How does a small protein grip a surface that is both aromatic and charged? At this site on the bleomycin resistance protein from Actinomycetota, strands display tryptophan, tyrosine and arginine side chains, while nearby loops carry carboxylates. A binder has to cover the rings without stripping water from charges that it leaves unpaired.

The target sequence is: MTETIPILPSADLDVTARFWERFGFTTRGRWDEYLVLRHEDLAIELHFWLDATVDRWTNDVACYVRFPDPEAARACHAQWSRAEVPEPAVLSSPRDEPWGATEFHVIDLHGNLVRVGGFPAA

The starting minibinder, 65 residues long, is: RNYNIEYLEIQLKGLTVDVPIFTDDMSDSERHFGLAQLFIFIYENGVDEDDYRELKRRADEILSQ

Computed backbone of the complex, before any changes:
Amino acid sequence: MTETIPILPSADLDVTARFWERFGFTTRGRWDEYLVLRHEDLAIELHFWLDATVDRWTNDVACYVRFPDPEAARACHAQWSRAEVPEPAVLSSPRDEPWGATEFHVIDLHGNLVRVGGFPAA
Amino acid sequence: RNYNIEYLEIQLKGLTVDVPIFTDDMSDSERHFGLAQLFIFIYENGVDEDDYRELKRRADEILSQ
């Protein structure tokens, strides 16, 4: 199975691990300058490298998590919305797009944008 | 784009690990390339915490000579 795994900047790997653990991610590896997180049930893996210079307000790093259908994306949001999200991080409301997708996004404490969506089957 | 990164080659329990030499004049892109290269290798090969610490110790010793 081919995977694409994002590598995102973090100014503080422990802060990043604690943030994503709210959504069910677990630490698969933690070193001085690198962090591996995985959500086992959703099969999402995120890596982070230590970057003390990252600025939440200028960070343009993004990735997109595509679920097989809109119902799976809504279920992900329902799970993640149970968690308290600390300011200034964001968990957006889900929305239905004109082209049939359901989508939402997460912006973590260092400004990394994780878009999440699902499209109807063709 | 060609990154100009120098490496130490360190043998650890049957693995050959290429450890980037991080210098003050590296670009952010070169530093991040080296970090991902090293830690993806460490993660994918199951290098545990004790072995990582030994790897780091050997690298630091070589660079201090």

All structures and binding effects described here are predictions, and none is measured.

The binder's first helix supplies most of the starting interface. Its His32, Leu35 and Ala36 meet the target around Trp49, Asp51 and Glu33, while its Phe39, Ile42 and Tyr43 gather around target Trp31, joined by Tyr52 from the second helix. Each design is compared with the baseline, meaning the best design so far.

## Tyrosine at position 36

For the p.Ala36Tyr variant, which way does predicted binding move? Sharply downward. In the baseline, binder Ala36 rests its methyl group against target Trp49. With tyrosine there, the binder has no reliable placement, which suggests too little room for a ring. Alanine stays.

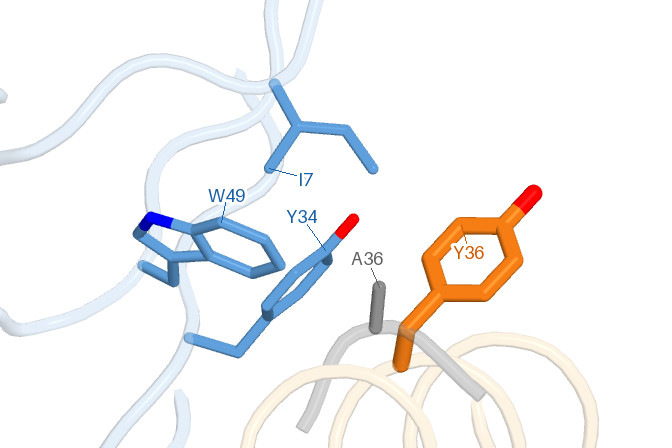
The p.Ala36Tyr edit, with the old side chain in gray, the new one in orange, and target Ile7, Tyr34 and Trp49 in blue. Throughout, dashed lines are the polar contacts of just the one model drawn; the text counts only contacts that most of the models share.

## Lysine at position 52

What is p.Tyr52Lys likely to do to binding? It is predicted to diminish it greatly. Binder Tyr52 lies against target Trp31, whereas the lysine design finds no convincing fit. A flexible, charged chain is probably a poor substitute for a broad aromatic face.

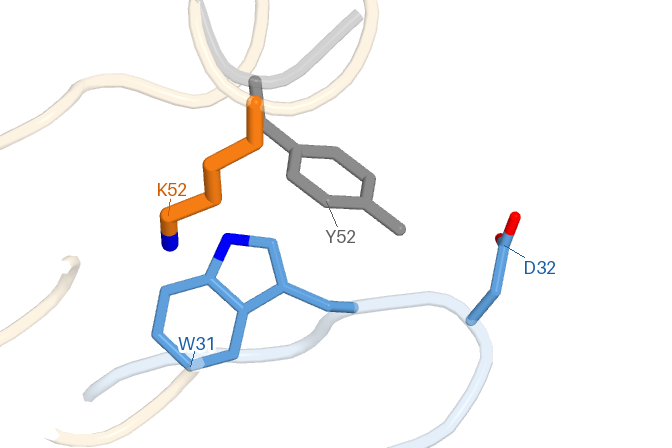
The p.Tyr52Lys variant laid onto the baseline pose, beside target Trp31 and Asp32.

## Isoleucine at position 52

Would p.Tyr52Ile make the binder better? Probably not; it looks far worse in the prediction, and its position on the target is uncertain. Isoleucine is hydrophobic but short and branched, so greasiness alone seems unable to replace the ring against target Trp31.

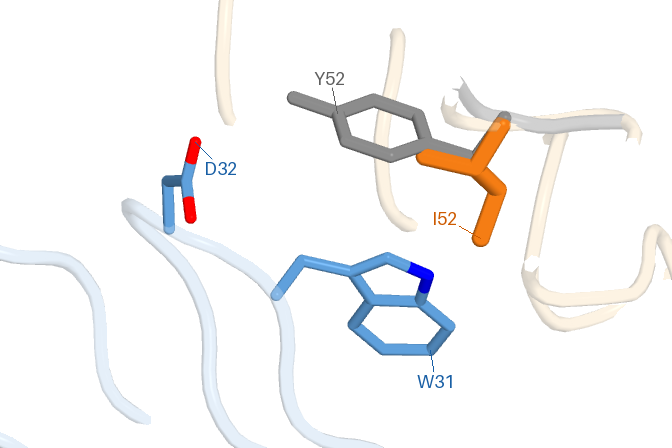
The p.Tyr52Ile variant overlaid on the baseline pose, with target Trp31 and Asp32.

## Arginine at position 52

Does binding survive p.Tyr52Arg intact? No, it is predicted to weaken severely. Arginine can stack on tryptophan, so it might in principle inherit the contact with target Trp31. Yet no dependable complex emerges, hinting that a flat cation cannot stand in for this ring.

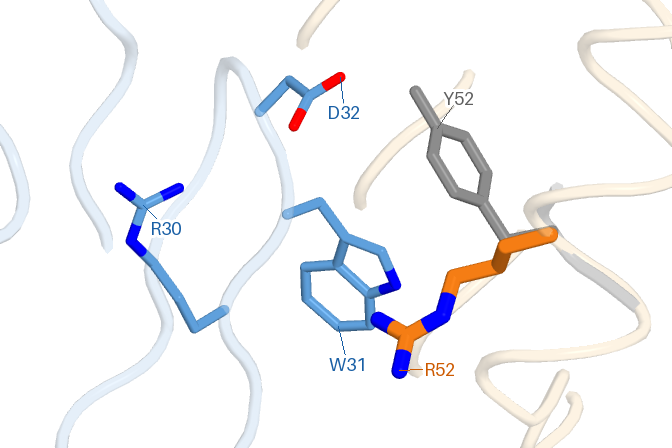
The p.Tyr52Arg variant placed on the baseline pose, near target Arg30, Trp31 and Asp32.

## Alanine at position 32

In which direction does p.His32Ala shift modelled binding? Downward. Binder His32 touches target Trp49 and Asp51 and hydrogen-bonds to the latter. Alanine offers neither that reach nor a polar group, which may be why this design has no well-defined arrangement on the target.

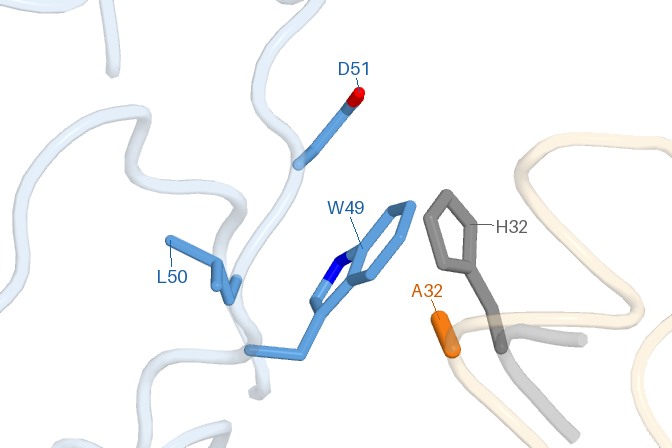
The p.His32Ala edit beside target Trp49, Leu50 and Asp51.

## Phenylalanine at position 52

What is the expected effect of p.Tyr52Phe on binding? It likely diminishes it, though less than the other replacements here. The ring that meets target Trp31 remains, but the docking becomes uncertain. By inference, the ring supplies part of tyrosine's value and the hydroxyl adds something, although the baseline's contacts do not show what. Tyrosine stays.

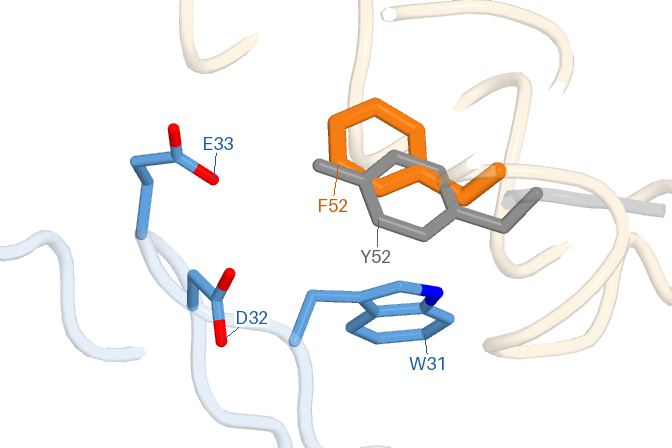
The p.Tyr52Phe edit with target Trp31, Asp32 and Glu33.

## Phenylalanine at position 36

Would p.Ala36Phe improve the binder? Probably not; predicted binding is far worse. The close approach of alanine to target Trp49 again gives way to an unsettled complex. Since phenylalanine and tyrosine fare alike, bulk is a likelier cause than the hydroxyl.

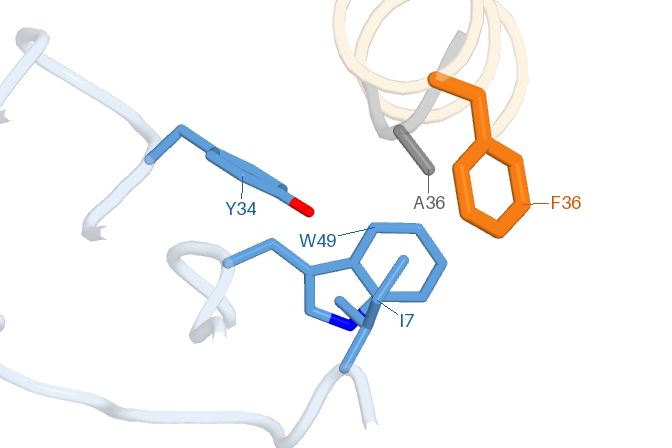
The p.Ala36Phe edit among target Ile7, Tyr34 and Trp49.

## Tryptophan at position 39

Does binding come through p.Phe39Trp intact? No, it weakens in the model. Binder Phe39 nestles against target Trp31 and Tyr34, while the tryptophan design cannot be placed with confidence. The larger, fused ring may fit poorly against these neighbours despite being aromatic.

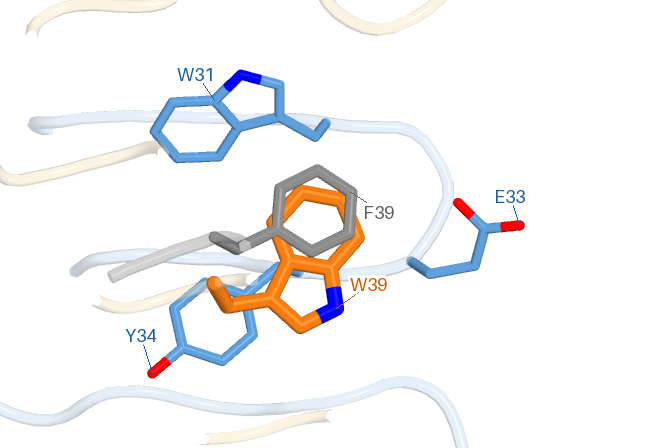
The p.Phe39Trp edit next to target Trp31, Glu33 and Tyr34.

## Tryptophan at position 35

For p.Leu35Trp, which way does computed binding go? Steeply downward. Binder Leu35 leans on target Glu33, and no trustworthy bound structure is found after the edit. A rigid indole probably demands more space than this part of the interface offers.

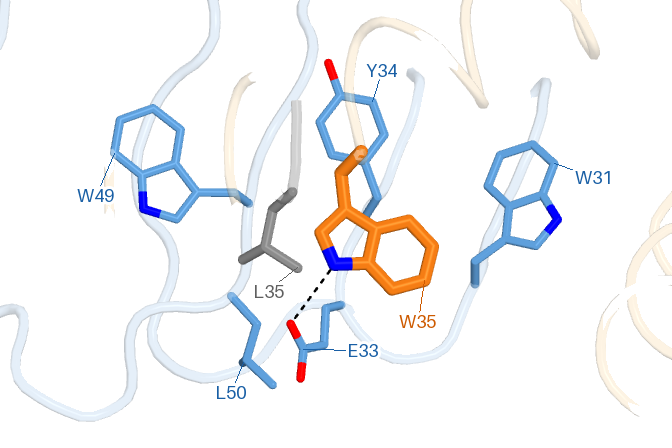
The p.Leu35Trp edit with target Trp31, Glu33, Tyr34, Trp49 and Leu50.

## Glutamine at position 43

What is p.Tyr43Gln likely to do to binding? The prediction is a large loss. Binder Tyr43 spans target Arg28, Trp31 and Val36, all on strands. Glutamine can hydrogen-bond but lacks the wide face that seems to cover this patch, and the design has no clear binding mode.

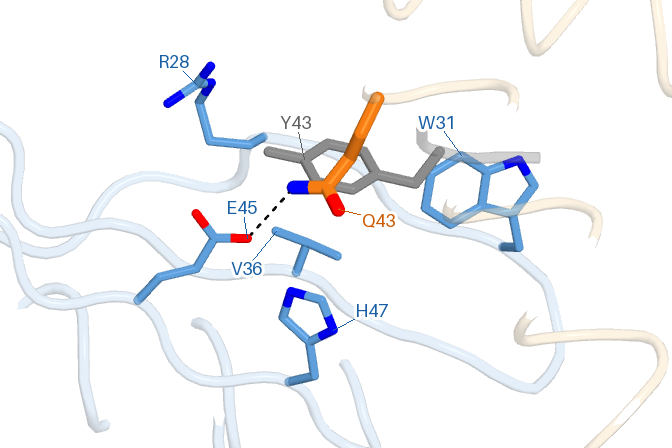
The p.Tyr43Gln edit facing target Arg28, Trp31, Val36, Glu45 and His47.

## Threonine at position 43

Would p.Tyr43Thr make a better binder? Probably not; it is modelled as far worse, with no secure placement. Threonine keeps a hydroxyl but holds it near the backbone, presumably too far from the target's Arg28, Trp31 and Val36 to replace tyrosine's packing.

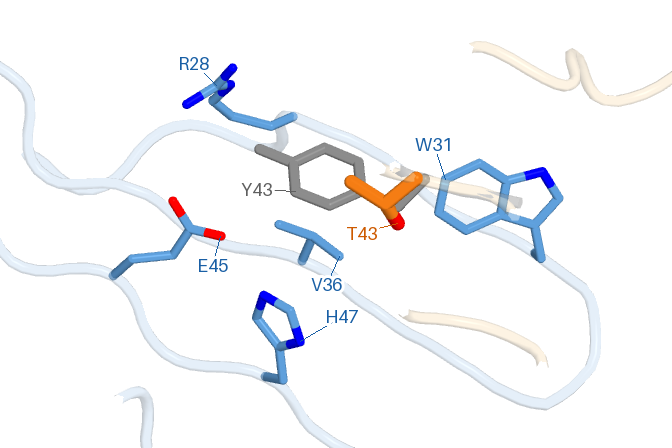
The p.Tyr43Thr edit opposite target Arg28, Trp31, Val36, Glu45 and His47.

## Alanine at position 35

Does binding withstand p.Leu35Ala? No, it is expected to weaken. The edit removes most of the side chain that meets target Glu33, and the binder's orientation becomes doubtful. With tryptophan faring worse still, this position appears to suit an intermediate size.

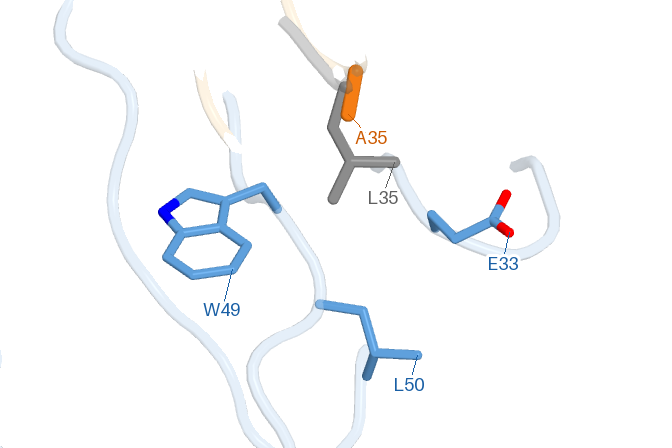
The p.Leu35Ala edit near target Glu33, Trp49 and Leu50.

## Glutamate at position 39

Where does p.Phe39Glu send predicted binding? Far downward, leaving no credible complex. A carboxylate replaces the ring that meets target Trp31 and Tyr34. Burying that charge would be costly, and nearby target Glu33 may repel it. The starting design remains the baseline.

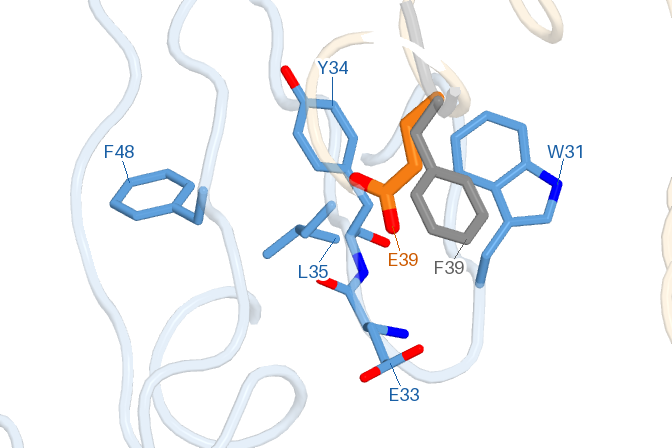
The p.Phe39Glu variant laid onto the baseline pose, with target Trp31, Glu33, Tyr34, Leu35 and Phe48.

## Asparagine at position 49

What is p.Glu49Asn likely to do to binding? It is predicted to enhance it greatly. Binder Glu49, on the second helix, only grazes target Arg30 and Trp31. Asparagine settles against Trp31 and hydrogen-bonds to both the backbone and the side chain of target Asp32.

A neutral amide can donate hydrogen bonds where a carboxylate cannot, which plausibly suits this acidic loop. The gain comes despite the loss of a hydrogen bond from binder Arg31 to the backbone of target Leu50. This design becomes the baseline.

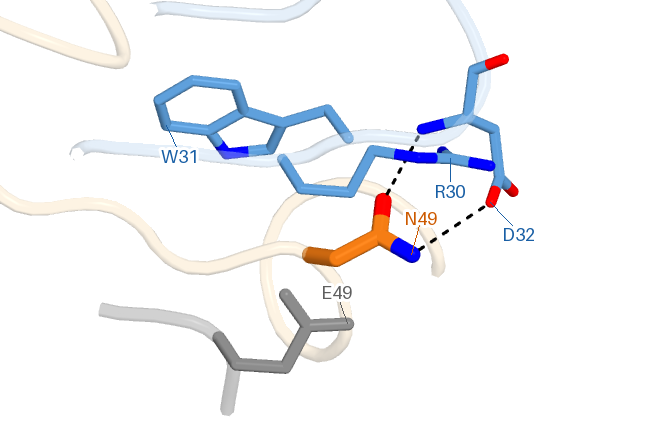
The p.Glu49Asn edit beside target Arg30, Trp31 and Asp32.

## Tyrosine at position 39

Would p.Phe39Tyr improve on the new baseline? Probably not; computed binding looks far worse. Either ring contacts target Trp31, Glu33 and Tyr34, and tyrosine adds hydrogen bonds to the backbone and side chain of Glu33. Binder Leu35 also gains contact with target Trp49.

These contacts do not explain the decline. One possibility is that burying the hydroxyl costs more than its bonds repay. Phenylalanine stays.

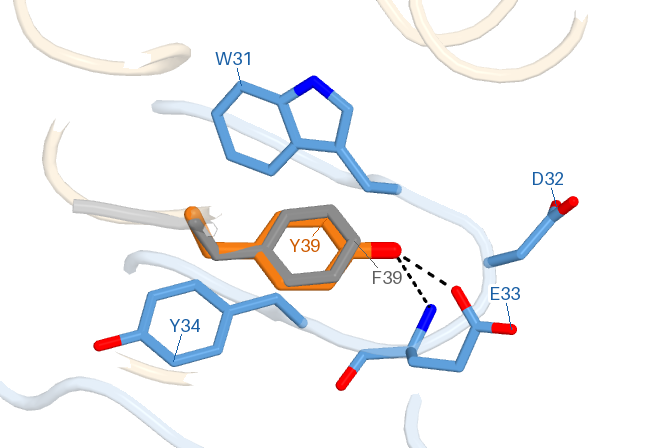
The p.Phe39Tyr edit among target Trp31, Asp32, Glu33 and Tyr34.

## Methionine at position 40

Does binding survive p.Ile40Met intact? Yes, it is predicted to stay about the same. Binder Ile40 skims target Ile7 and Tyr34, and methionine brushes Tyr34 and His47 just as lightly, suggesting a peripheral position. Elsewhere, binder Lys56 gains a salt bridge to target Asp32, while binder Tyr43 loses contact with target Arg28. The edit is not carried forward.

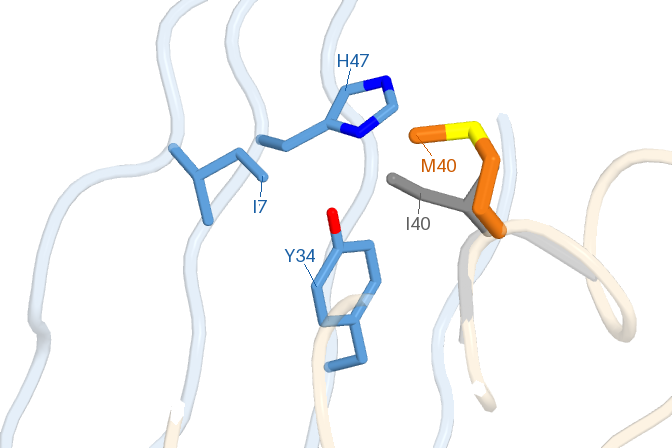
The p.Ile40Met edit near target Ile7, Tyr34 and His47.

## Glutamine at position 32

For the p.His32Gln variant, which way does modelled binding move? Upward. In the current baseline, binder His32 rests on target Trp49 without its original hydrogen bond to Asp51, and glutamine keeps the Trp49 contact. Unlike alanine, it seems long enough to fill this role.

Binder Leu35 picks up contact with target Glu33, binder Ala36 leaves target Trp49, and binder Asp28 comes close to the like charge of target Asp51. These mixed shifts give no clear reason for the gain. The edit joins p.Glu49Asn in the baseline.

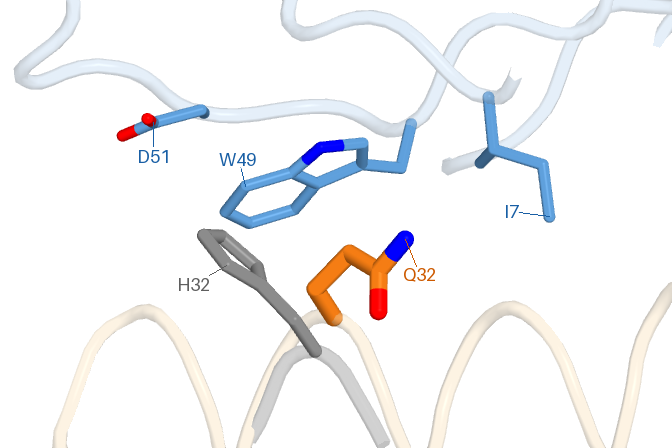
The p.His32Gln edit with target Ile7, Trp49 and Asp51.

## Arginine at position 28

What should p.Asp28Arg do to binding? The prediction is that it enhances it. Binder Asp28, on the first helix, holds a negative charge near target Asp51. Arginine forms a salt bridge with that residue and lies against both it and target Trp49. Turning repulsion into attraction, with extra packing, is the likely reason. The baseline takes up this edit too.

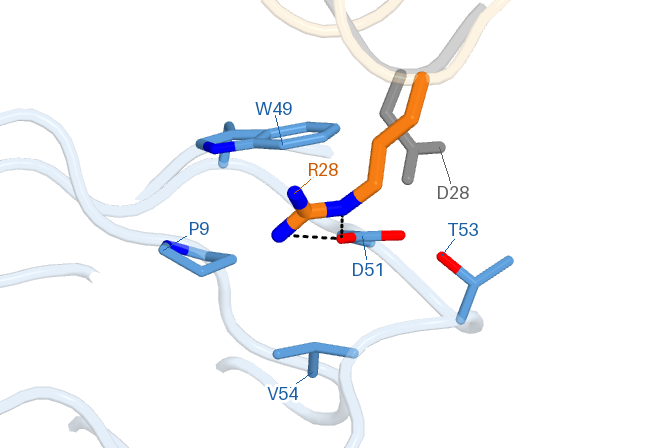
The p.Asp28Arg edit alongside target Pro9, Trp49, Asp51, Thr53 and Val54.

## Leucine at position 42

Would p.Ile42Leu make the binder better? Probably, yes: predicted binding improves. Binder Ile42 presses against target Trp31, whereas leucine hardly reaches it, so direct contact does not account for the result. Leucine generally suits helices better, and it may also leave neighbouring side chains more room. The edit is kept.

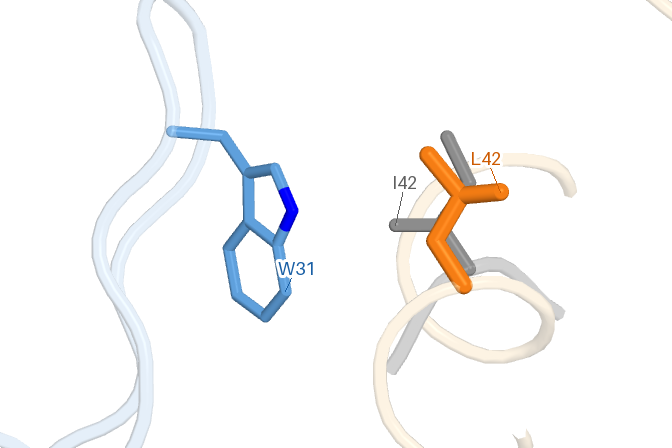
The p.Ile42Leu edit next to target Trp31.

## The resulting design

The best design overall is p.Asp28Arg + p.His32Gln + p.Ile42Leu + p.Glu49Asn. It is predicted to bind far better than the start, and its interface is modelled with confidence.

Its sequence is: RNYNIEYLEIQLKGLTVDVPIFTDDMSRSERQFGLAQLFIFLYENGVDNDDYRELKRRADEILSQ

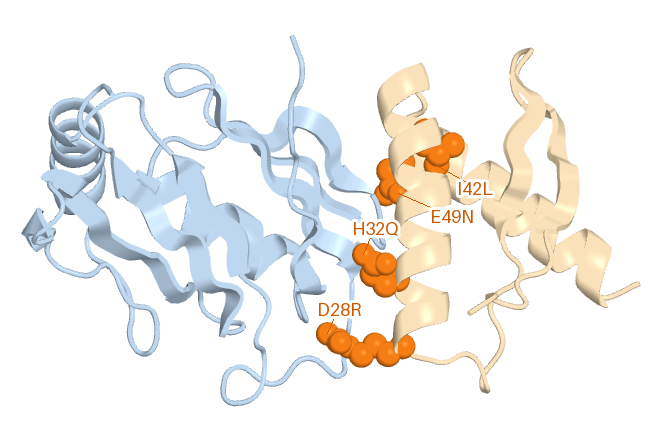
The whole final complex, with the target in pale blue, the binder in pale orange, and side chains that differ from the start as orange spheres.

## What this target wants

The predictions favor a set of aromatic rings around target Trp31, supplied by binder Phe39, Tyr43 and Tyr52. Every replacement tried at these positions fares worse, even another aromatic. In the final model, binder Tyr52 also hydrogen-bonds to target Glu33, and the backbone of binder Val47 bonds to target Trp31. Beside this cluster, leucine is preferred to isoleucine at binder position 42, while position 40 accepts isoleucine or methionine.

Toward the acidic loops, the predictions favor hydrogen-bond donors and well-placed positive charges. Binder Asn49 hydrogen-bonds to target Asp32, with which binder Arg53 forms a salt bridge, and binder Arg28 pairs with target Asp51. Along the first helix, they favor glutamine at 32 against target Trp49, a medium-sized leucine at 35 against target Glu33, and a small alanine at 36, which ends up against target Ile7.

They disfavor bulky rings at binder positions 35 and 36, trimming 32 or 35 to alanine, charges in place of the central rings, and carboxylates facing the acidic loops. Extra hydrogen bonds alone are no assurance of better predicted binding, as tyrosine at binder position 39 shows.